Reading a Nanobody Interface, One Mutation at a Time

How does a small binder hold a surface that is greasy in one patch and charged in the next? That is the problem posed by this site on the DUF424 domain-containing protein from Candidatus Micrarchaeota. Strands offer backbone groups that want hydrogen-bond partners. Between them lie leucine, isoleucine and aromatic side chains, which favor nonpolar contact, and around them lie lysines, arginines and acids, which reward the right charge and punish the wrong one. The binder is a nanobody, a single antibody domain that makes contact mainly through three loops, CDR1, CDR2 and CDR3. Every structure and every verdict here is a model's prediction about the interface; no affinity has been measured.

Target sequence: MLLMKIFKKKNEKIVAVCDAELIGKVLREGELVLNLEKYADFYNGEQADEESVERELLTATSINLVGDKATGIAKRMKLVRDSDIKRIQKVPHVQVYRI
Starting design: QVQLQESGGGLVMTGGSLRLSCAVSGRTSSINDMAWFRQAPGKEREFVSGMRWLPGLEYSADSVKDRFTISRDKTKNTVYLQMNSLKPEDTAVYYCAAGLRRTSEPPFGADDYDYWGQGTQVTVSS

Residues are numbered sequentially along each chain shown. In the starting design, CDR2 does most of the work. The binder's Leu54 sits among the target's Ile14, Phe42, Asn64, Gln95 and Tyr97, while Leu57 covers the target's Leu34 and Ile88. Binder residues Gly56, Glu58 and Ser60 pair backbone to backbone with the target's Asn35, Val33 and Glu31. Glu58 also forms a salt bridge with the target's Lys38. In CDR3, Arg102 and Glu105 form salt bridges with the target's Asp84 and Lys86. Each design below is compared with the best design so far.

1. Can a charge replace grease at the center of CDR2? This design puts lysine in place of Leu54, whose contacts are described above, and leucine in place of Ile31 in CDR1, which only grazes the target's Tyr97. Result: the predicted effect is negative, and the starting design remains the best so far. Lys54 keeps the target's Ile14 and Tyr97 but loses Phe42, Asn64 and one of two backbone hydrogen bonds; Leu31 has no lasting contact. A likely reason is that lysine's charge is poorly suited to a largely nonpolar pocket, though the two mutations were not separated.

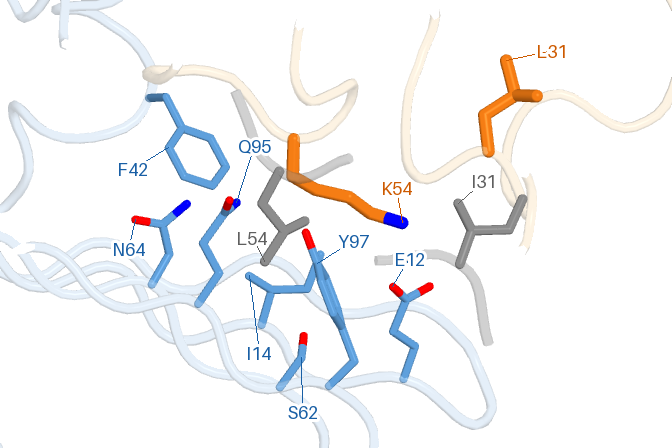
Lysine in place of Leu54 and leucine in place of Ile31, with the old side chains gray, the new ones orange, and target residues including Phe42, Asn64, Gln95 and Tyr97 blue. Here and below, any dashes link polar atoms that lie close in one sampled model; the text counts only contacts that most of the models share.

2. What if the grease stays but becomes more flexible? Methionine takes the place of both Leu54 and Leu57, and serine takes the place of Glu105, the CDR3 residue paired with the target's Lys86. Result: predicted affinity rises, and this becomes the best design so far. Met54 still covers the target's Phe42, Asn64, Gln95 and Tyr97, Met57 shifts to Leu32 and His93, and Ser105 makes no steady contact. Methionine's flexible, nonpolar chain may suit this surface, but the three mutations arrived together and none can claim the gain.

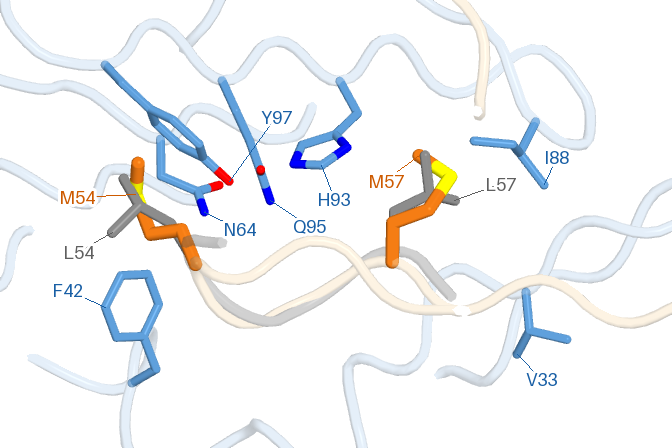
Methionine in place of Leu54 and Leu57, near the target's Phe42, Asn64, Ile88, His93, Gln95 and Tyr97.

3. Does it matter which nonpolar side chains fill these two places? Leucine now replaces Met54, and valine replaces Met57, which touches the target's Leu32 and His93. Result: the model rates this design far less likely to bind, so the methionine pair stays. The prediction no longer settles on a reliable placement, so there are no new contacts to read. Valine is shorter than methionine and may reach too little of the target, but the pair leaves the cause open.

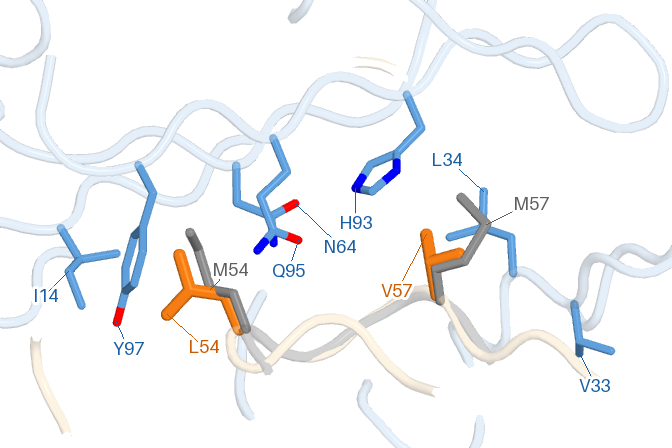
Leucine in place of Met54 and valine in place of Met57, near the target's Ile14, Leu34, Asn64, His93 and Tyr97.

4. Would a larger aromatic ring help at the end of CDR2? Tryptophan goes in place of Tyr59, which makes only light contact with the target's Glu31 and Leu32. Result: this design is less likely to bind, by the model, and is not carried forward. Trp59 does cover the target's Leu32, and the binder's Asn32 gains hydrogen bonds to Gln95, but Pro55 loses its backbone hydrogen bond to Asn64. Perhaps the extra bulk costs more than its added contact returns; the contacts alone do not settle it.

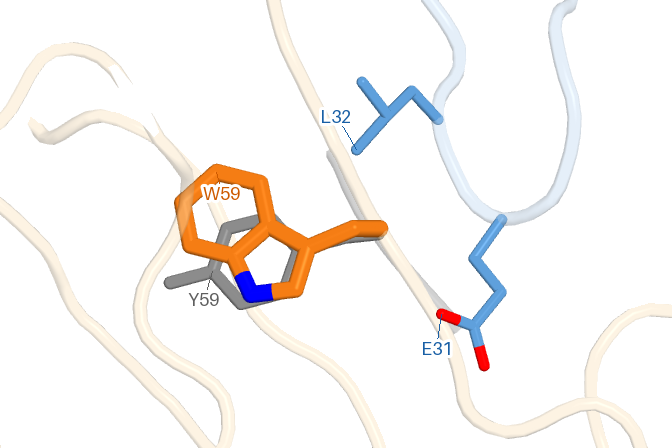
Tryptophan in place of Tyr59, beside the target's Glu31 and Leu32.

5. Can branched aliphatic side chains serve in both CDR2 and CDR3? Leucine replaces Met57, and isoleucine replaces Phe108, a CDR3 residue resting against the target's Glu31. Result: predicted affinity falls sharply, and the best design so far is unchanged. Leu57 gains the target's Leu34 and Ile88 and keeps His93, yet Ile108 makes no steady contact. Isoleucine's shorter side chain may fail to reach Glu31. Since both mutations came together, that remains a suspicion.

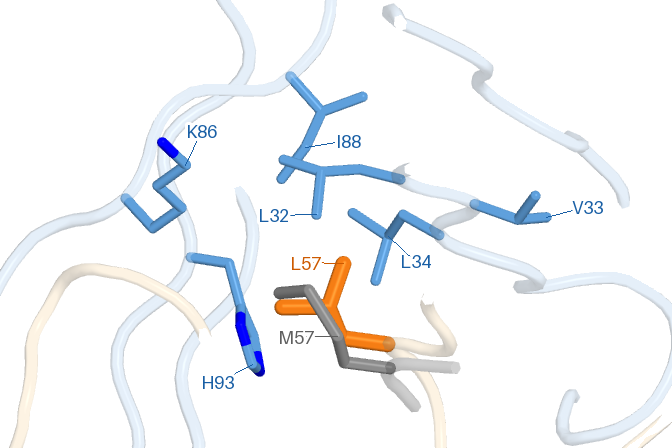
Leucine in place of Met57, near the target's Leu32, Leu34, Ile88 and His93.

6. How long should the acid facing the target's Lys38 be? Aspartate, one carbon shorter, goes in place of Glu58, which forms that salt bridge, bonds to and covers Tyr39, and pairs through its backbone with Val33. Result: the predicted effect is positive, and aspartate is carried forward. Asp58 keeps every one of those contacts, while the binder's Ser105 picks up a hydrogen bond to the target's Lys86. The shorter acid may simply fit better, but so similar a set of contacts hardly explains the gain.

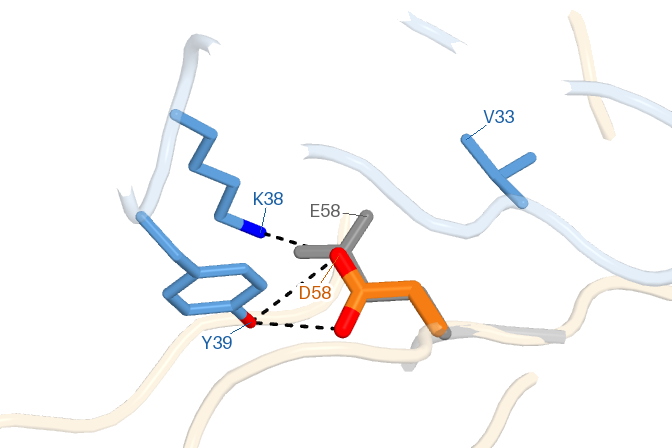
Aspartate in place of Glu58, facing the target's Val33, Lys38 and Tyr39.

7. What happens when a CDR3 charge is reversed? Glutamate goes in place of Arg102, which lies against the target's Tyr97 and whose side chain hydrogen-bonds to that residue's backbone. Result: the predicted effect is neutral, and the best design so far keeps its arginine. Glu102 still lies against Tyr97 but loses the hydrogen bond. Both side chains are long and polar, which may be why the swap is tolerated.

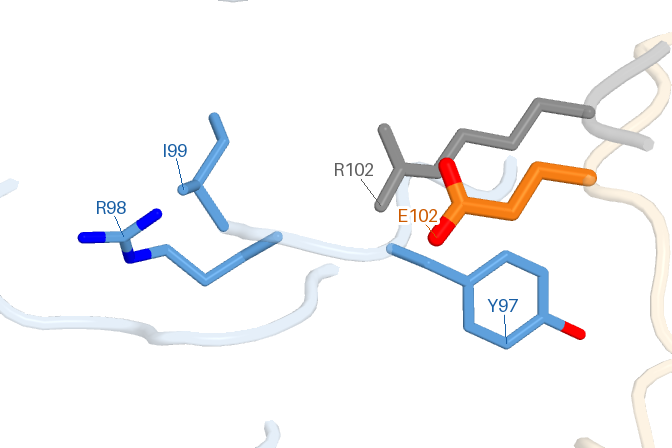
Glutamate in place of Arg102, near the target's Tyr97, Arg98 and Ile99.

8. Is there room for more side chain in CDR2 and CDR3 at once? Tyrosine replaces Gly56, which pairs backbone to backbone with the target's Asn35; valine replaces Arg102; and tryptophan replaces Ser105, which hydrogen-bonds to Lys86. Result: the model makes this design far less likely to bind, and all three mutations are dropped. It finds no dependable position for the altered residues. Bulk at the glycine is one plausible culprit, but three changes at once cannot be untangled.

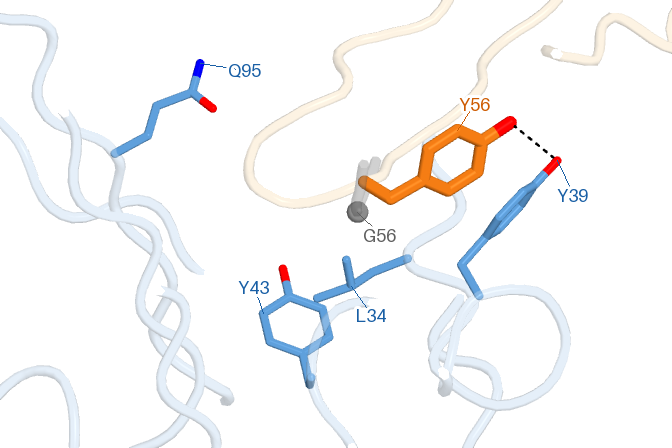
Tyrosine in place of Gly56, near the target's Leu34, Tyr39, Tyr43 and Gln95.

9. Does the acid at position 58 need its charge? Asparagine, similar in size but neutral, replaces Asp58, and phenylalanine replaces Asn32, the CDR1 residue resting on the target's Tyr97. Result: predicted affinity drops a long way, and the best design so far stands. The modelled interface is too uncertain to give contacts for either newcomer. Asparagine cannot form a salt bridge with Lys38, which may matter here, though phenylalanine could equally be to blame.

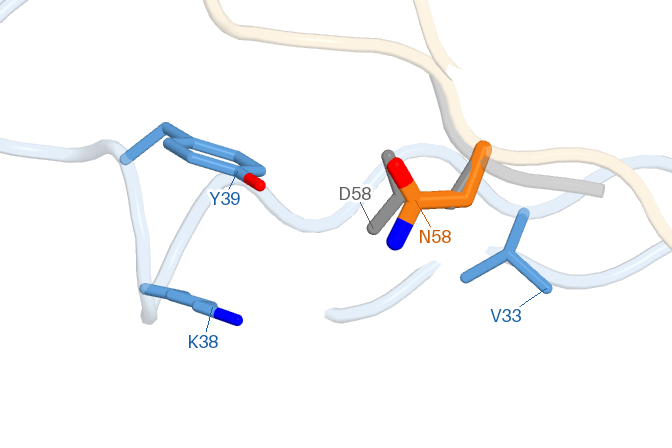
Asparagine in place of Asp58, near the target's Val33, Lys38 and Tyr39.

10. What does Gly56 tolerate when it is changed alone? Leucine takes its place, at the point where the binder's backbone pairs with that of the target's Asn35. Result: the predicted effect is strongly negative, and glycine stays. No trustworthy arrangement of the interface emerges. With no other mutation present, the loss belongs to this one, and the likeliest reason is size: glycine has no side chain to crowd the close backbone contact.

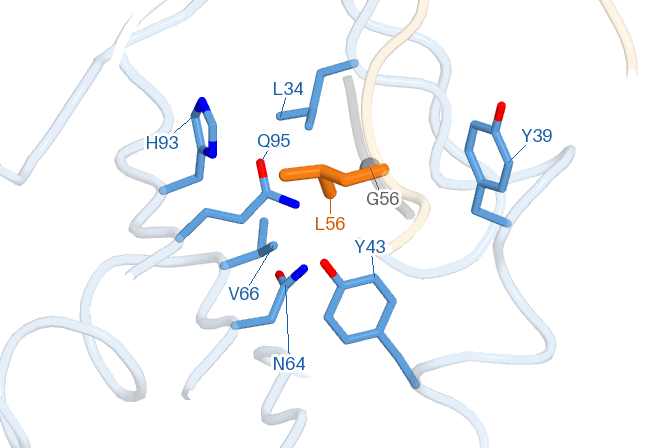
Leucine in place of Gly56, near the target's Leu34, Tyr39, Tyr43, Asn64 and Gln95.

11. Could two leucines grip the target's Tyr97 better than two polar residues? One replaces Asn32 and the other Arg102, both of which touch that tyrosine; Arg102 also hydrogen-bonds to its backbone. Result: this design is much less likely to bind, by the model, and neither leucine is kept. The predicted placement is too unsettled to show what they touch. Losing polarity on both sides of the tyrosine may hurt, but the shares of the two mutations are unknown.

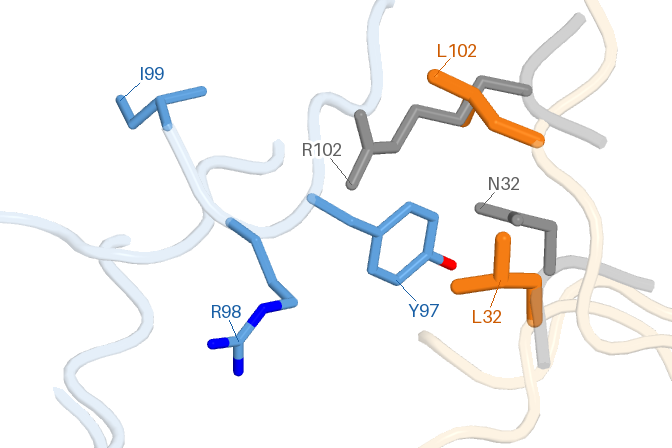
Leucine in place of Asn32 and Arg102, near the target's Tyr97, Arg98 and Ile99.

12. What if position 32 becomes longer and charged instead? Arginine goes in place of Asn32, which touches the target's Tyr97. Result: predicted affinity rises, and arginine joins the best design so far. Arg32 touches the same tyrosine, while the hydrogen bond from the binder's Ser105 to Lys86 disappears. A long, positively charged side chain can sit well against an aromatic ring, which may be the advantage, since the list of contacts shows none.

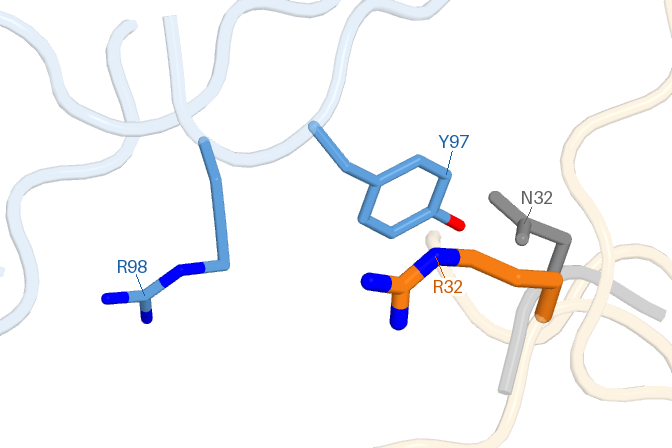
Arginine in place of Asn32, near the target's Tyr97 and Arg98.

13. Is it the arginine itself that counts, or just any sizeable side chain? Leucine goes in place of Arg32, which rests on the target's Tyr97. Result: the predicted effect is negative, so arginine remains. Leu32 touches Tyr97 too, while the binder's Met57 loses its contact with Leu32 of the target. Because the tyrosine contact survives, arginine's charge or length probably supplies something that leucine lacks.

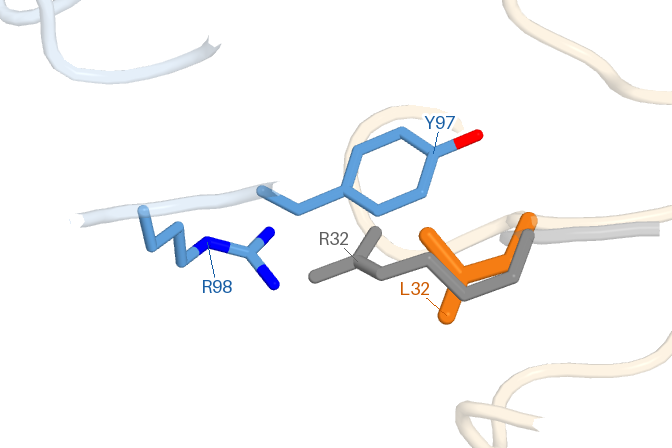
Leucine in place of Arg32, near the target's Tyr97 and Arg98.

14. Can CDR2 trade its proline and its acid for larger side chains? Leucine replaces Pro55, which touches the target's Tyr39 and Phe42 and makes backbone hydrogen bonds to Tyr43, Asn64 and Gln95. Tyrosine replaces Asp58, the partner of Lys38. Result: predicted affinity falls steeply, and both original residues stay. Leu55 keeps only the backbone bond to Tyr43; Tyr58 keeps the pairing with Val33 and touches Val33 and Tyr39, but has no salt bridge. An uncharged side chain cannot answer the lysine, a probable part of the loss that cannot be separated from the proline's.

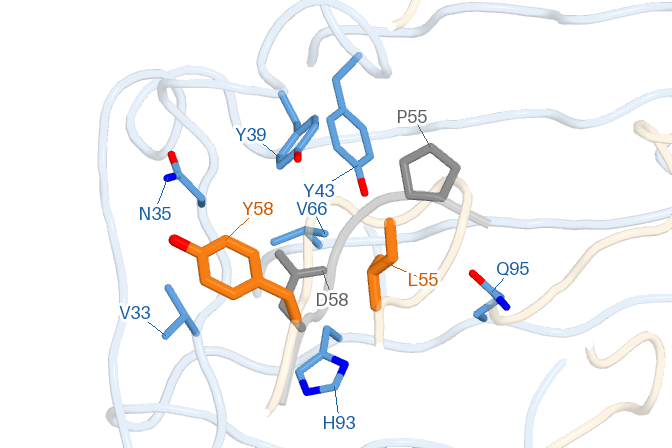
Leucine in place of Pro55 and tyrosine in place of Asp58, near the target's Val33, Asn35, Tyr39, Tyr43 and Gln95.

15. How much of CDR2 can change together? Asparagine replaces Arg52, which lightly touches the target's Gln95; leucine replaces Pro55, with the contacts just described; and leucine replaces Met57, now against Leu32 and Ile88. Result: the model considers this design far less likely to bind, and the best design so far is unchanged. It offers no reliable contacts for the three new residues. Losing the proline is a reasonable suspect, but this design cannot isolate it.

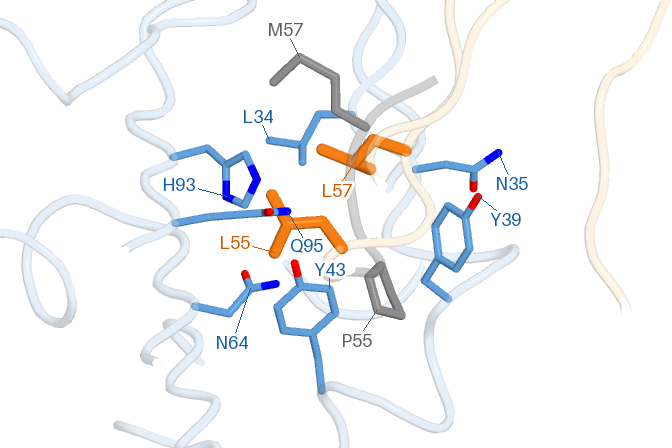
Leucine in place of Pro55 and Met57, laid onto the earlier design's pose, near the target's Leu34, Tyr39, Tyr43 and His93.

16. Does leucine at position 57 fare differently beside another CDR3 partner? Leucine replaces Met57, which touches the target's Leu32 and Ile88, and methionine replaces Phe108, which rests on Glu31. Result: the predicted effect is positive, and both mutations are carried forward. Leu57 now covers the target's Leu34, Ile88 and His93, and Met108 still reaches Glu31. Nonpolar leucine matches its largely nonpolar neighbors, which may help, though the pair shares the credit.

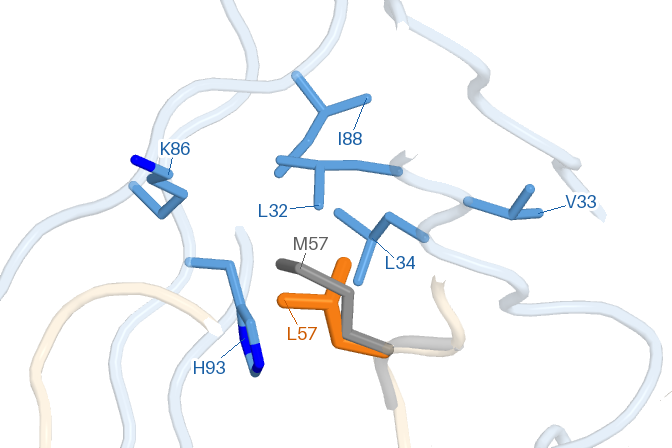
Leucine in place of Met57, near the target's Leu32, Leu34, Ile88 and His93.

17. Might a charged side chain succeed at Gly56? Glutamate takes its place, where the backbone pairs with the target's Asn35. Result: this design is far less likely to bind, by the model, and glycine stays. Once more the predicted interface has no dependable form. Glutamate, like leucine, brings a side chain to a spot that had none, so crowding is again the simplest inference.

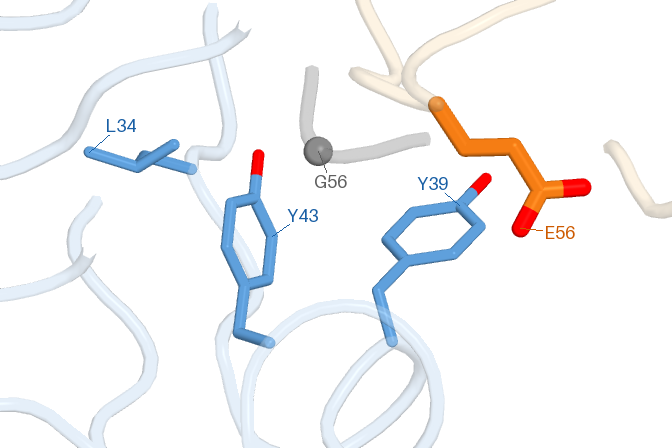
Glutamate in place of Gly56, laid onto the earlier design's pose, near the target's Leu34, Tyr39 and Tyr43.

The best design overall is therefore the one reached with Leu57 and Met108. It also carries Arg32, Met54, Asp58 and Ser105, and its predicted affinity is far above that of the starting design.

Final design: QVQLQESGGGLVMTGGSLRLSCAVSGRTSSIRDMAWFRQAPGKEREFVSGMRWMPGLDYSADSVKDRFTISRDKTKNTVYLQMNSLKPEDTAVYYCAAGLRRTSSPPMGADDYDYWGQGTQVTVSS

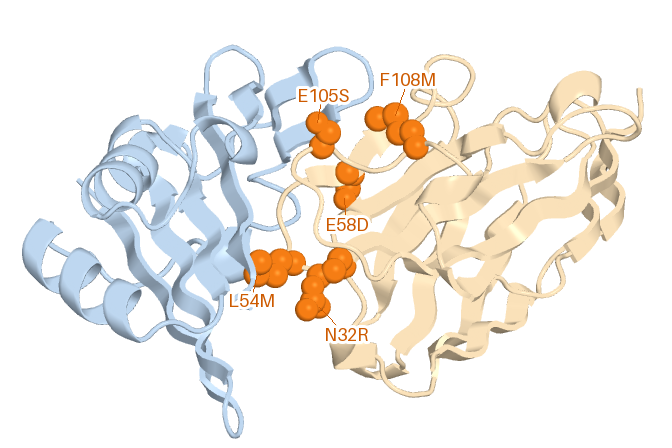
The whole final complex, with the target pale blue, the binder pale orange, and the side chains that differ from the starting design shown as orange spheres.

What does this target want from a binder? The predictions favor a CDR2 that lies close along the strands. Position 56 should be glycine: leucine and glutamate each failed there alone, and tyrosine failed in company. Position 55 is best left as proline, although leucine was tried there only alongside other mutations. Position 58 favors a short acid facing the target's Lys38; the neutral replacements did badly, but never alone. Position 54 wants a flexible nonpolar side chain such as methionine, and lysine looks unsuitable. Position 57 also wants a nonpolar one, and leucine's fortunes there varied with its companions. At position 59, tyrosine is preferred to tryptophan.

Around that core, position 32 favors arginine against the target's Tyr97, ahead of both asparagine and leucine. Position 102 accepts arginine or glutamate about equally, while nonpolar replacements appeared only in designs that fared badly. At position 108, methionine or phenylalanine can reach the target's Glu31, and isoleucine did not. Serine at position 105 is compatible with the best design, but its own contribution is untested. The broad caution is to avoid bulk where backbones meet, and to avoid giving up the charge that faces Lys38.